Student: The target is a DUF3253 domain-containing protein from Sphingomonadales: MTASARHTVLALLAKRTADATICPSEVARAMTGSEEPWRDAMPMVHAAVDALLGEGQLKLSWKGAVLTERNGPYRIGRK

The starting minibinder is: PDEAFKTLFEILGMENNEEKIDALEWVYEVIRISGDKRLKNEFIKTLKDLLKNQRGKLSKKAIKAIEELLKEAS

Structure prediction before any mutation:
């Protein structure tokens, strides 16, 4: 459910400094708790990230370079 | 899967442990979706190579993550 993933992305970013980044696995783990298979949440995380990116609410980067689209590994940061 | 092979081969040269793990997790996600046996075999080889040849450069957290991935992929 992307609504839960969306909330989790925004909550984790709010806890970090403005220049910090998080990885999508951190979001999935936060959504599911330690006992559940967190990898099953990854498609929901990616969908939420795509929606938030399209809304201009976050940016994506990889190895310090800003991404305009999601085509591979990425990190999530505040706009 | 060609992008995943490219990413996988770059991992051995990465200096940042968090980037290594992020890239490995992405490749494994591609493996799970695609079922690509060649990619899976190369992924397992890369994990073993990291544990054998780069253990001194890896954090305890990174080693544990790699070991978990190896267990799941096997």
């Amino acid at each position: 459910m992307t609504a839960s993933a969306r909330h989790t992305v925004l909550a984790l970013l709010a806890k970090r400094t403005a220049d910090a980044t998080i990885c999508p696995s951190e979001v999935a783990r936060a959504m599911t708790g330690s006992e559940e298979p967190w990898r099953d949440a990854m498609p929901m995380v990616h969908a939420a990230v795509d929606a938030l990116l399209g809304e201009g609410q976050l940016k994506l980067s990889w190895k310090g370079a800003v991404l305009t689209e999601r085509n591979g590994p990425y990190r999530i940061g505040r706009k | 899967p060609d992008e995943a092979f490219k990413t996988l081969f770059e991992i051995l040269g990465m200096e940042n442990n968090e980037e290594k793990i992020d890239a490995l997790e992405w490749v494994y996600e591609v493996i799970r979706i695609s079922g690509d046996k060649r990619l899976k075999n190369e992924f397992i080889k890369t994990l073993k190579d990291l544990l054998k040849n780069q253990r001194g450069k890896l954090s305890k957290k990174a080693i544990k993550a790699i070991e978990e991935l190896l267990k799941e992929a096997s």

Tutor: Every structure and outcome here reflects a computed view of the interface, not a laboratory measurement.

Student: Do Asp2→Ile and Thr7→Val in the binder bring about stronger binding?

Tutor: Yes, stronger binding is predicted, and this mutant becomes the baseline. Thr7 only grazes target Pro73, while Val7 rests against it. Trading a hydroxyl for a methyl plausibly suits that nonpolar ring. Position 2 has no lasting contact either way, but may share the credit.

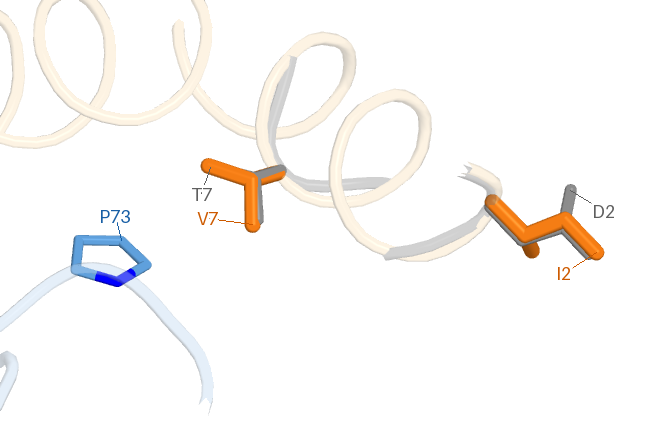
Thr7→Val and Asp2→Ile with target Pro73; old side chains are gray, new ones orange and target residues blue. Each close-up shows one of several predicted models, with close polar atoms joined by dashes; the text follows the consensus of the predictions, so the two can differ.

Student: Is complex formation favoured or disfavoured by Ile11→Ser, Trp26→Asp, Glu29→Asp and Arg32→Ile?

Tutor: Strongly disfavoured, with no reliable pose predicted. In the baseline, Trp26 lies against target Gly72 and Pro73, Glu29 hydrogen-bonds to target His46, and Arg32 pairs with target Asp40. Losing both a broad ring and a salt bridge could explain it.

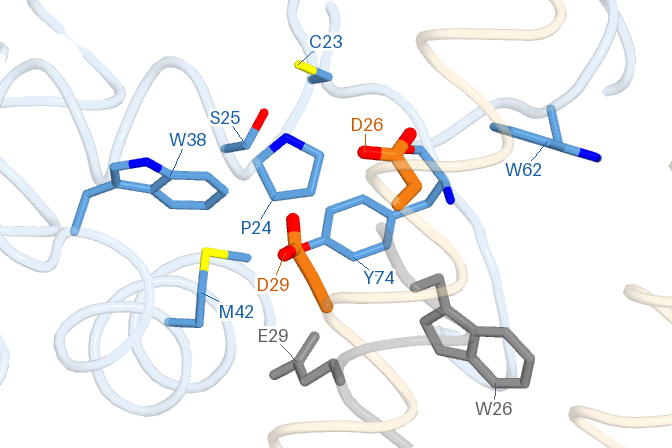
Trp26→Asp and Glu29→Asp, with target Trp38, Met42 and Trp62.

Student: Give a verdict on Val7→Leu, Ala23→Tyr, Trp26→Tyr and Glu29→Leu: tighter, looser or the same?

Tutor: Much looser in the prediction, which finds no convincing placement. Little Ala23 sits against target Trp62, where tyrosine may not fit, and Leu29 cannot hydrogen-bond to target His46. Both side chains touching target Pro73 change too.

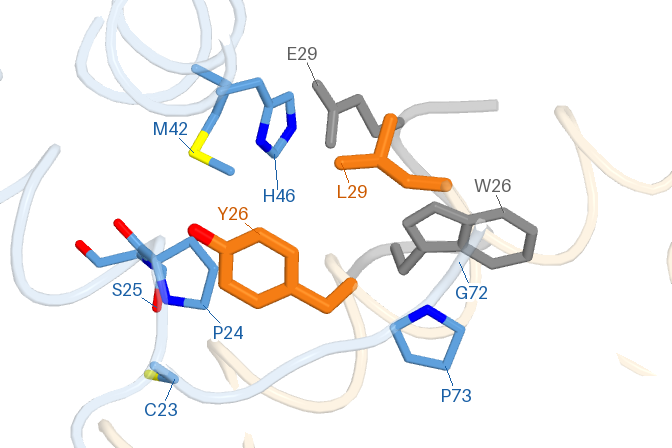
Trp26→Tyr and Glu29→Leu, with target Met42, His46, Gly72 and Pro73.

Student: Do Glu25→Trp and Trp26→Asn make the binder stickier?

Tutor: No, it is modelled as far less sticky, its position uncertain. Glu25's salt bridge to target Arg39 needs a charge that tryptophan lacks, and asparagine probably covers target Gly72 and Pro73 poorly.

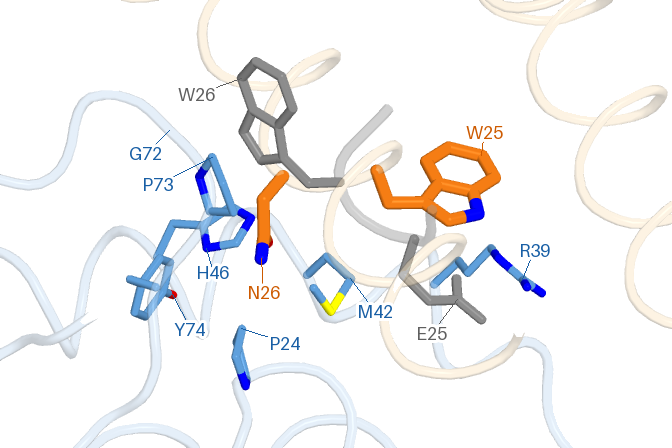
Trp26→Asn and Glu25→Trp, with target Arg39, Gly72 and Pro73.

Student: Any binding penalty from Glu15→Asp, Glu18→Gln and Lys20→Ile?

Tutor: None; it's a predicted bonus, and all three join the baseline. Glu18 hardly reaches target Arg75, whereas neutral Gln18 settles against it, so fit may matter more than opposite charge here. Positions 15 and 20 make no regular contact before or after.

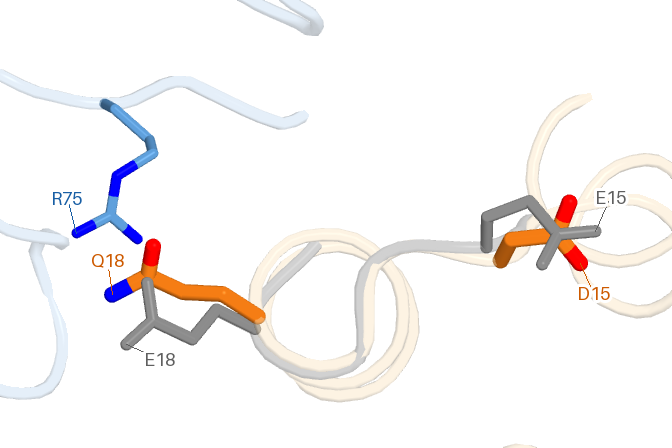
Glu18→Gln and Glu15→Asp, with target Arg75.

Student: Any benefit from Ala23→Phe, Glu25→Val and Leu69→Phe?

Tutor: None. They're a large predicted liability, leaving no trustworthy pose. Phe23 may crowd target Trp62, and Val25 cannot form the salt bridge to target Arg39, a residue that Leu69 only brushes.

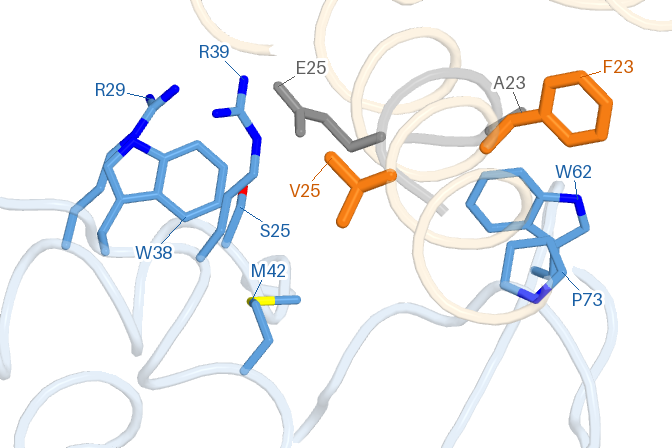
Glu25→Val and Ala23→Phe, with target Arg39, Trp62 and Pro73.

Student: Do Glu19→Asp and Glu29→Asp give stronger binding than the baseline?

Tutor: No, predicted binding weakens. Each acid is one carbon shorter. Asp29 keeps the contacts with target Met42 and His46, but Asp19 nearly loses target Trp62 and Lys63, and binder Met14 leaves that lysine. These losses may outweigh gains such as a hydrogen bond from Trp26 to target Gly72's backbone.

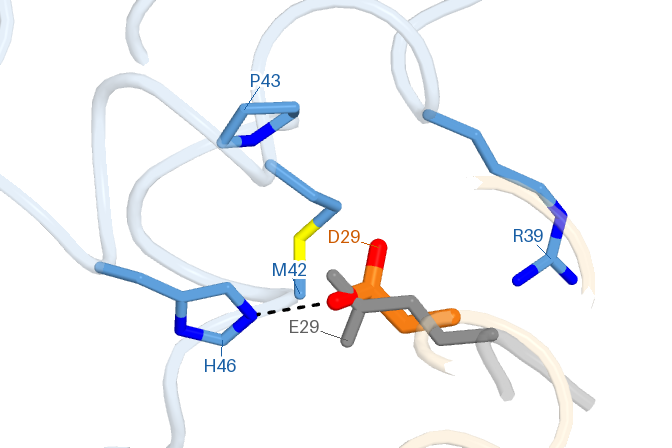
Glu29→Asp, with target Met42, Pro43 and His46.

Student: Is the complex favoured or disfavoured by Gln18→Glu, Glu25→Tyr, Trp26→Tyr and Ala73→Ile?

Tutor: Heavily disfavoured, as computed. Tyr25 meets target Ser25 and Trp38 and hydrogen-bonds to target Arg29, but gives up the salt bridge to target Arg39. Glu18 lets go of target Arg75. Tyr26 still covers target Gly72 and Pro73, and binder Ile73 has no steady partner, so the lost arginine contacts are plausible culprits.

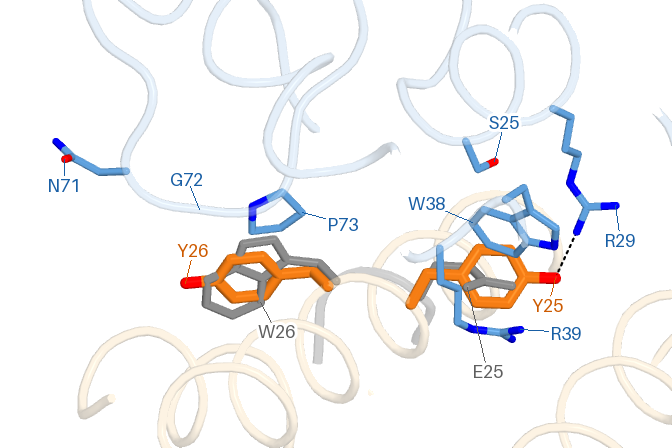
Glu25→Tyr and Trp26→Tyr, with target Arg29, Trp38, Arg39 and Pro73.

Student: Tighter, looser or the same with Glu29→Tyr and Glu42→Asp?

Tutor: Tighter, by prediction, and both are kept. Tyr29 forgoes the hydrogen bond to target His46 but spreads across target Met42, Pro43 and His46, a surface that seems to welcome a ring. Binder Glu25 regains target Trp38, while Arg32 and Glu68 add polar contacts with target Arg39. Binder position 42 stays outside the interface.

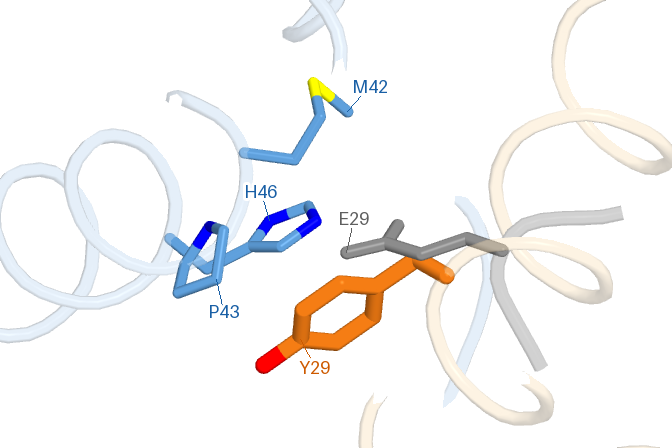
Glu29→Tyr, with target Met42, Pro43 and His46.

Student: Is the binder stickier with Asp22→Met, Ala23→Glu, Trp26→Tyr and Tyr29→Leu?

Tutor: No, it is expected to be much less sticky, and no clear pose emerges. Met22 cannot replace Asp22's salt bridge to target Arg75, and Glu23 would push a charge against nonpolar target Trp62 and Pro73. Two aromatic contact residues also shrink.

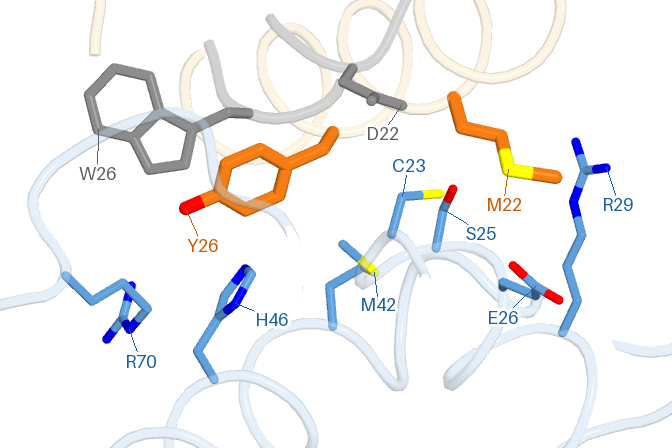
Trp26→Tyr and Asp22→Met, with target Arg29, Met42 and His46.

Student: Any penalty from Asn17→Thr and Glu19→Asp?

Tutor: Yes, a predicted penalty. Glu19 touches target Trp62 and Lys63; Asp19 reaches only the tryptophan, and binder Met14 loses the lysine too. Position 17 has no stable contact either way, so shorter reach is the likelier cause.

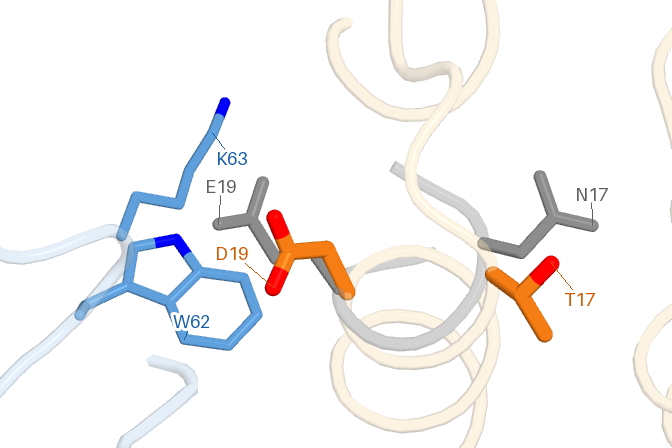
Glu19→Asp and Asn17→Thr, with target Trp62 and Lys63.

Student: Any binding benefit from Glu19→Arg and Tyr29→Thr?

Tutor: None. The pair is a major computed liability, without a dependable pose. Arg19 would put a positive charge beside target Lys63, and threonine probably cannot span target Met42, Pro43 and His46 as tyrosine does.

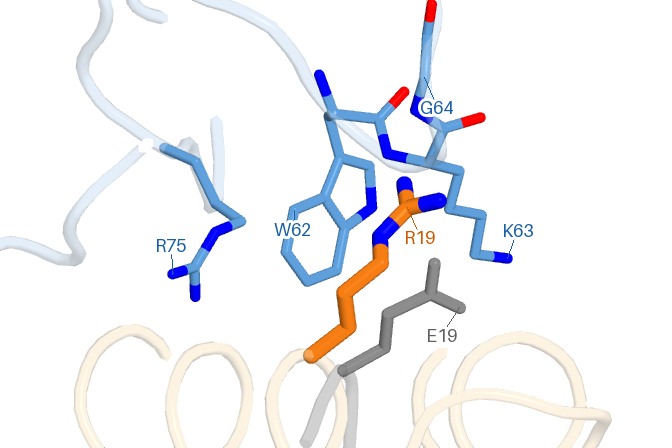
Glu19→Arg laid onto the baseline's pose, with target Trp62, Lys63 and Arg75.

Student: Do Gln18→Glu and Trp26→Asn strengthen binding?

Tutor: No, predicted binding weakens sharply and the placement becomes doubtful. Gln18 only skims target Arg75 in this baseline, and the starting binder docks with Glu18. That points toward losing Trp26's ring over target Gly72 and Pro73.

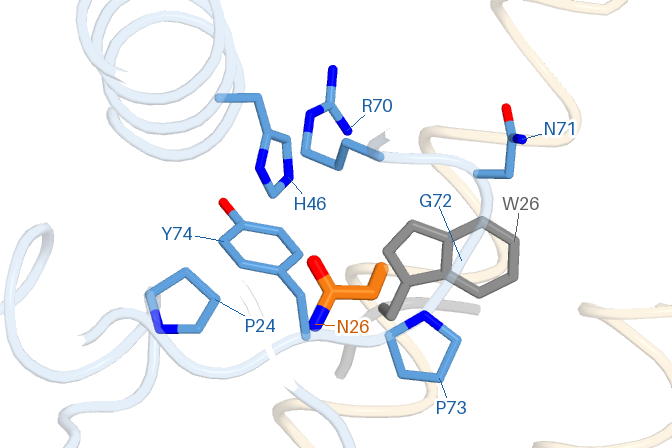
Trp26→Asn, with target Asn71, Gly72 and Pro73.

Student: Do Asp22→Tyr and Ala23→Tyr favour or disfavour the complex?

Tutor: They greatly disfavour it, with no settled arrangement predicted. Both small residues nestle against target Trp62, so two rings may overfill the space. The acid that pairs with target Arg75 also disappears.

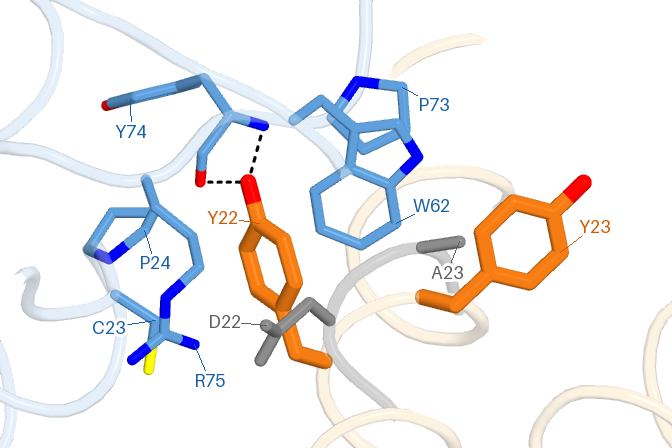
Asp22→Tyr and Ala23→Tyr, with target Trp62, Pro73 and Arg75.

Student: What's the verdict on Ala23→Leu, Glu25→Gln, Tyr28→Gln and Arg32→Val?

Tutor: Far looser, as modelled, with the pose unresolved. Glu25, Tyr28 and Arg32 all hold target Arg39, and Arg32 also pairs with target Asp40. This mutant strips that cluster of two charges and a ring while adding bulk beside target Trp62; either could hurt.

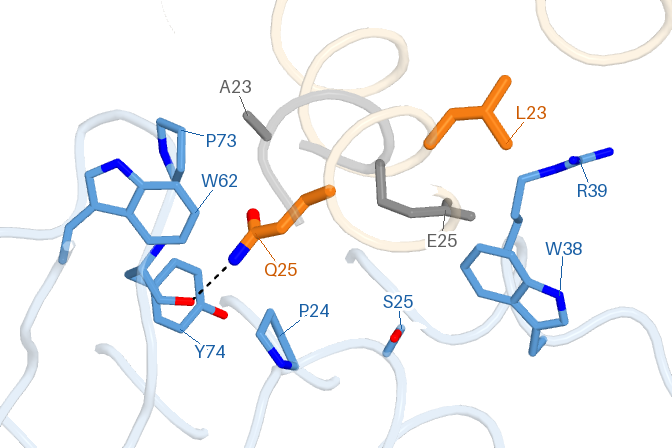
Glu25→Gln and Ala23→Leu, with target Trp38, Arg39 and Trp62.

Student: Do Asp22→Tyr, Trp26→Thr, Tyr29→His and Arg32→Asn make it stickier?

Tutor: No, much less sticky in the prediction, with no credible docking. The salt-bridge partners of target Arg75 and Asp40 go, and smaller side chains replace those covering target Pro73 and Met42. No single swap can take the blame.

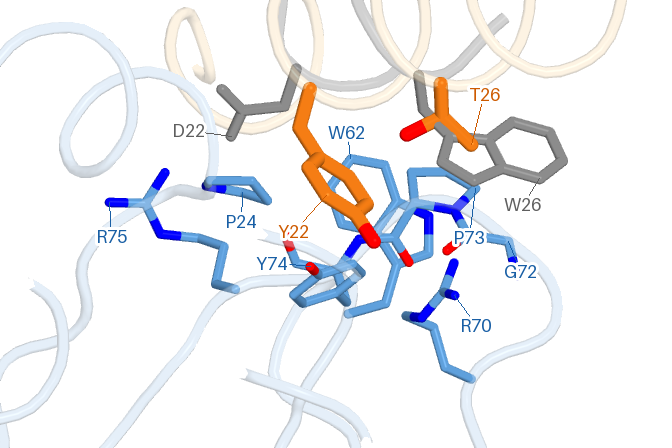
Trp26→Thr and Asp22→Tyr laid onto the baseline's pose, with target Trp62, Pro73 and Arg75.

Student: Is there a penalty for Met14→His and Glu72→Trp?

Tutor: Yes, a heavy predicted one, and the pose is uncertain. Met14 leans on target Lys63, and binder Glu72 forms a salt bridge with target Arg39. Other mutants lose the Met14 contact at less cost, which hints that replacing the acid with a bulky ring matters more.

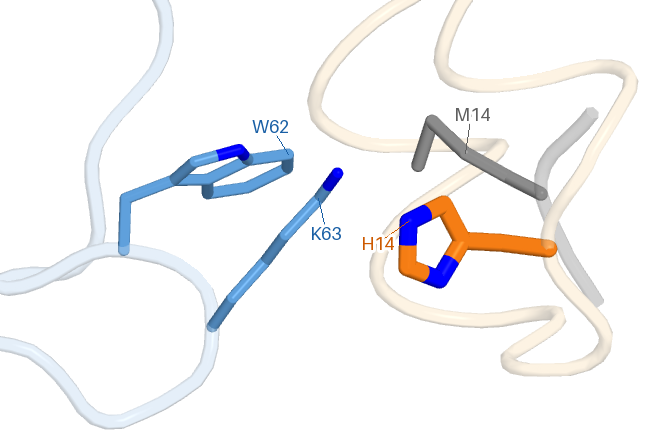
Met14→His, with target Trp62 and Lys63.

Student: Any benefit from Asn17→Thr, Glu19→Asp and Lys61→Glu?

Tutor: None; they're a predicted liability. Again Asp19 keeps target Trp62, while it and Met14 lose target Lys63. Positions 17 and 61 make no lasting contact, and the added charge reversal brings no rescue.

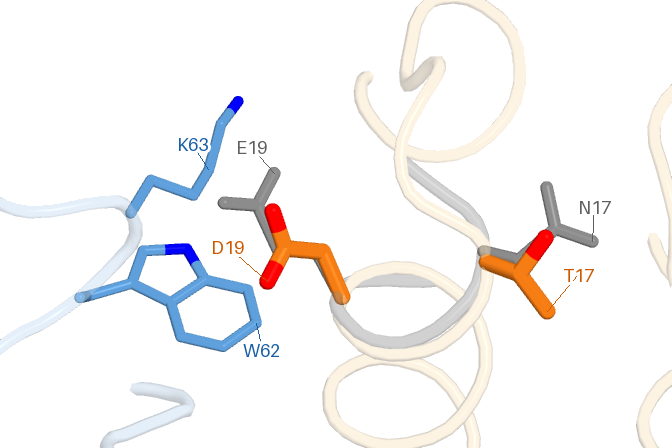
Glu19→Asp and Asn17→Thr, with target Trp62 and Lys63.

Student: Do Ala4→Pro, Glu19→Asp, Tyr29→Asp and Ile33→Thr bring about stronger binding?

Tutor: Yes, stronger binding is predicted, and all four are kept. Asp29 leaves target Pro43 but touches target Met42 and hydrogen-bonds to target His46. Asp19 retains target Lys63 rather than Trp62. Binder Met14, Glu25 and Glu68 lose contacts, but Ile2 now lies against target Asn71 and Gly72, bonding backbone to backbone with the asparagine. Neither Pro4 nor Thr33 steadily touches the target, though rigid proline might help position Ile2. Both aspartates appear in poorer mutants, so the gain seems to depend on the combination.

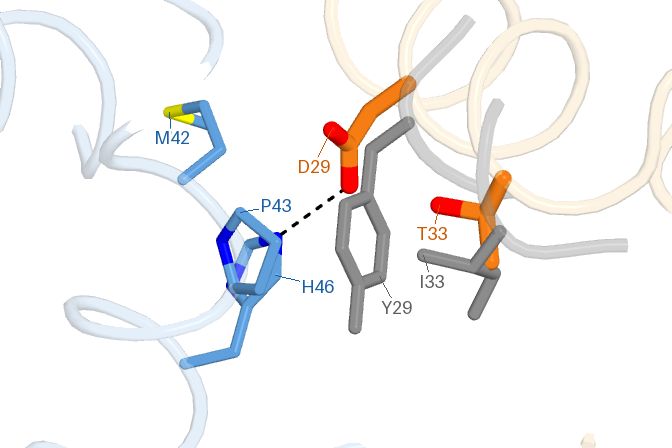
Tyr29→Asp and Ile33→Thr, with target Met42, Pro43 and His46.

Student: Which design is best overall?

Tutor: That mutant, which has a confidently modelled interface and is predicted to be far better than the start: PIEPFKVLFEILGMDNNQDIIDALEWVYDVIRTSGDKRLKNDFIKTLKDLLKNQRGKLSKKAIKAIEELLKEAS

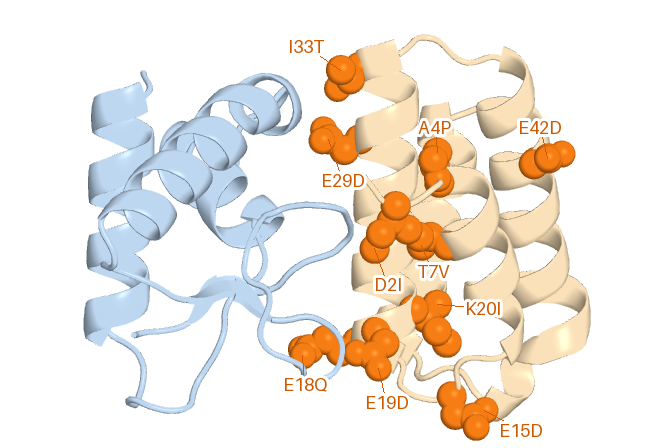
The whole final complex, target pale blue and binder pale orange, with side chains that differ from the start as orange spheres.

Student: What does this target want from a binder?

Tutor: The predictions favour an interface carried by the binder's second helix. They prefer tryptophan at 26 over target Gly72 and Pro73, tiny alanine at 23 against target Trp62, and aspartate at 22 for target Arg75. Around target Arg39 they favour acids at 25 and 72, a ring at 28, and Arg32, which also pairs with target Asp40.

Position 29 is more flexible, meeting target Met42 and His46 with either a hydrogen-bonding acid or tyrosine. At the edges, improved designs place nonpolar Val7 on target Pro73, Ile2 by target Asn71, and neutral Gln18 on target Arg75.

The predictions argue against replacing Trp26, adding bulk at 22 or 23, or removing the central salt bridges. Position 19, beside target Lys63, seems best left acidic, and shortening it usually accompanies a loss. Every mutant combines swaps, so these preferences remain inferences.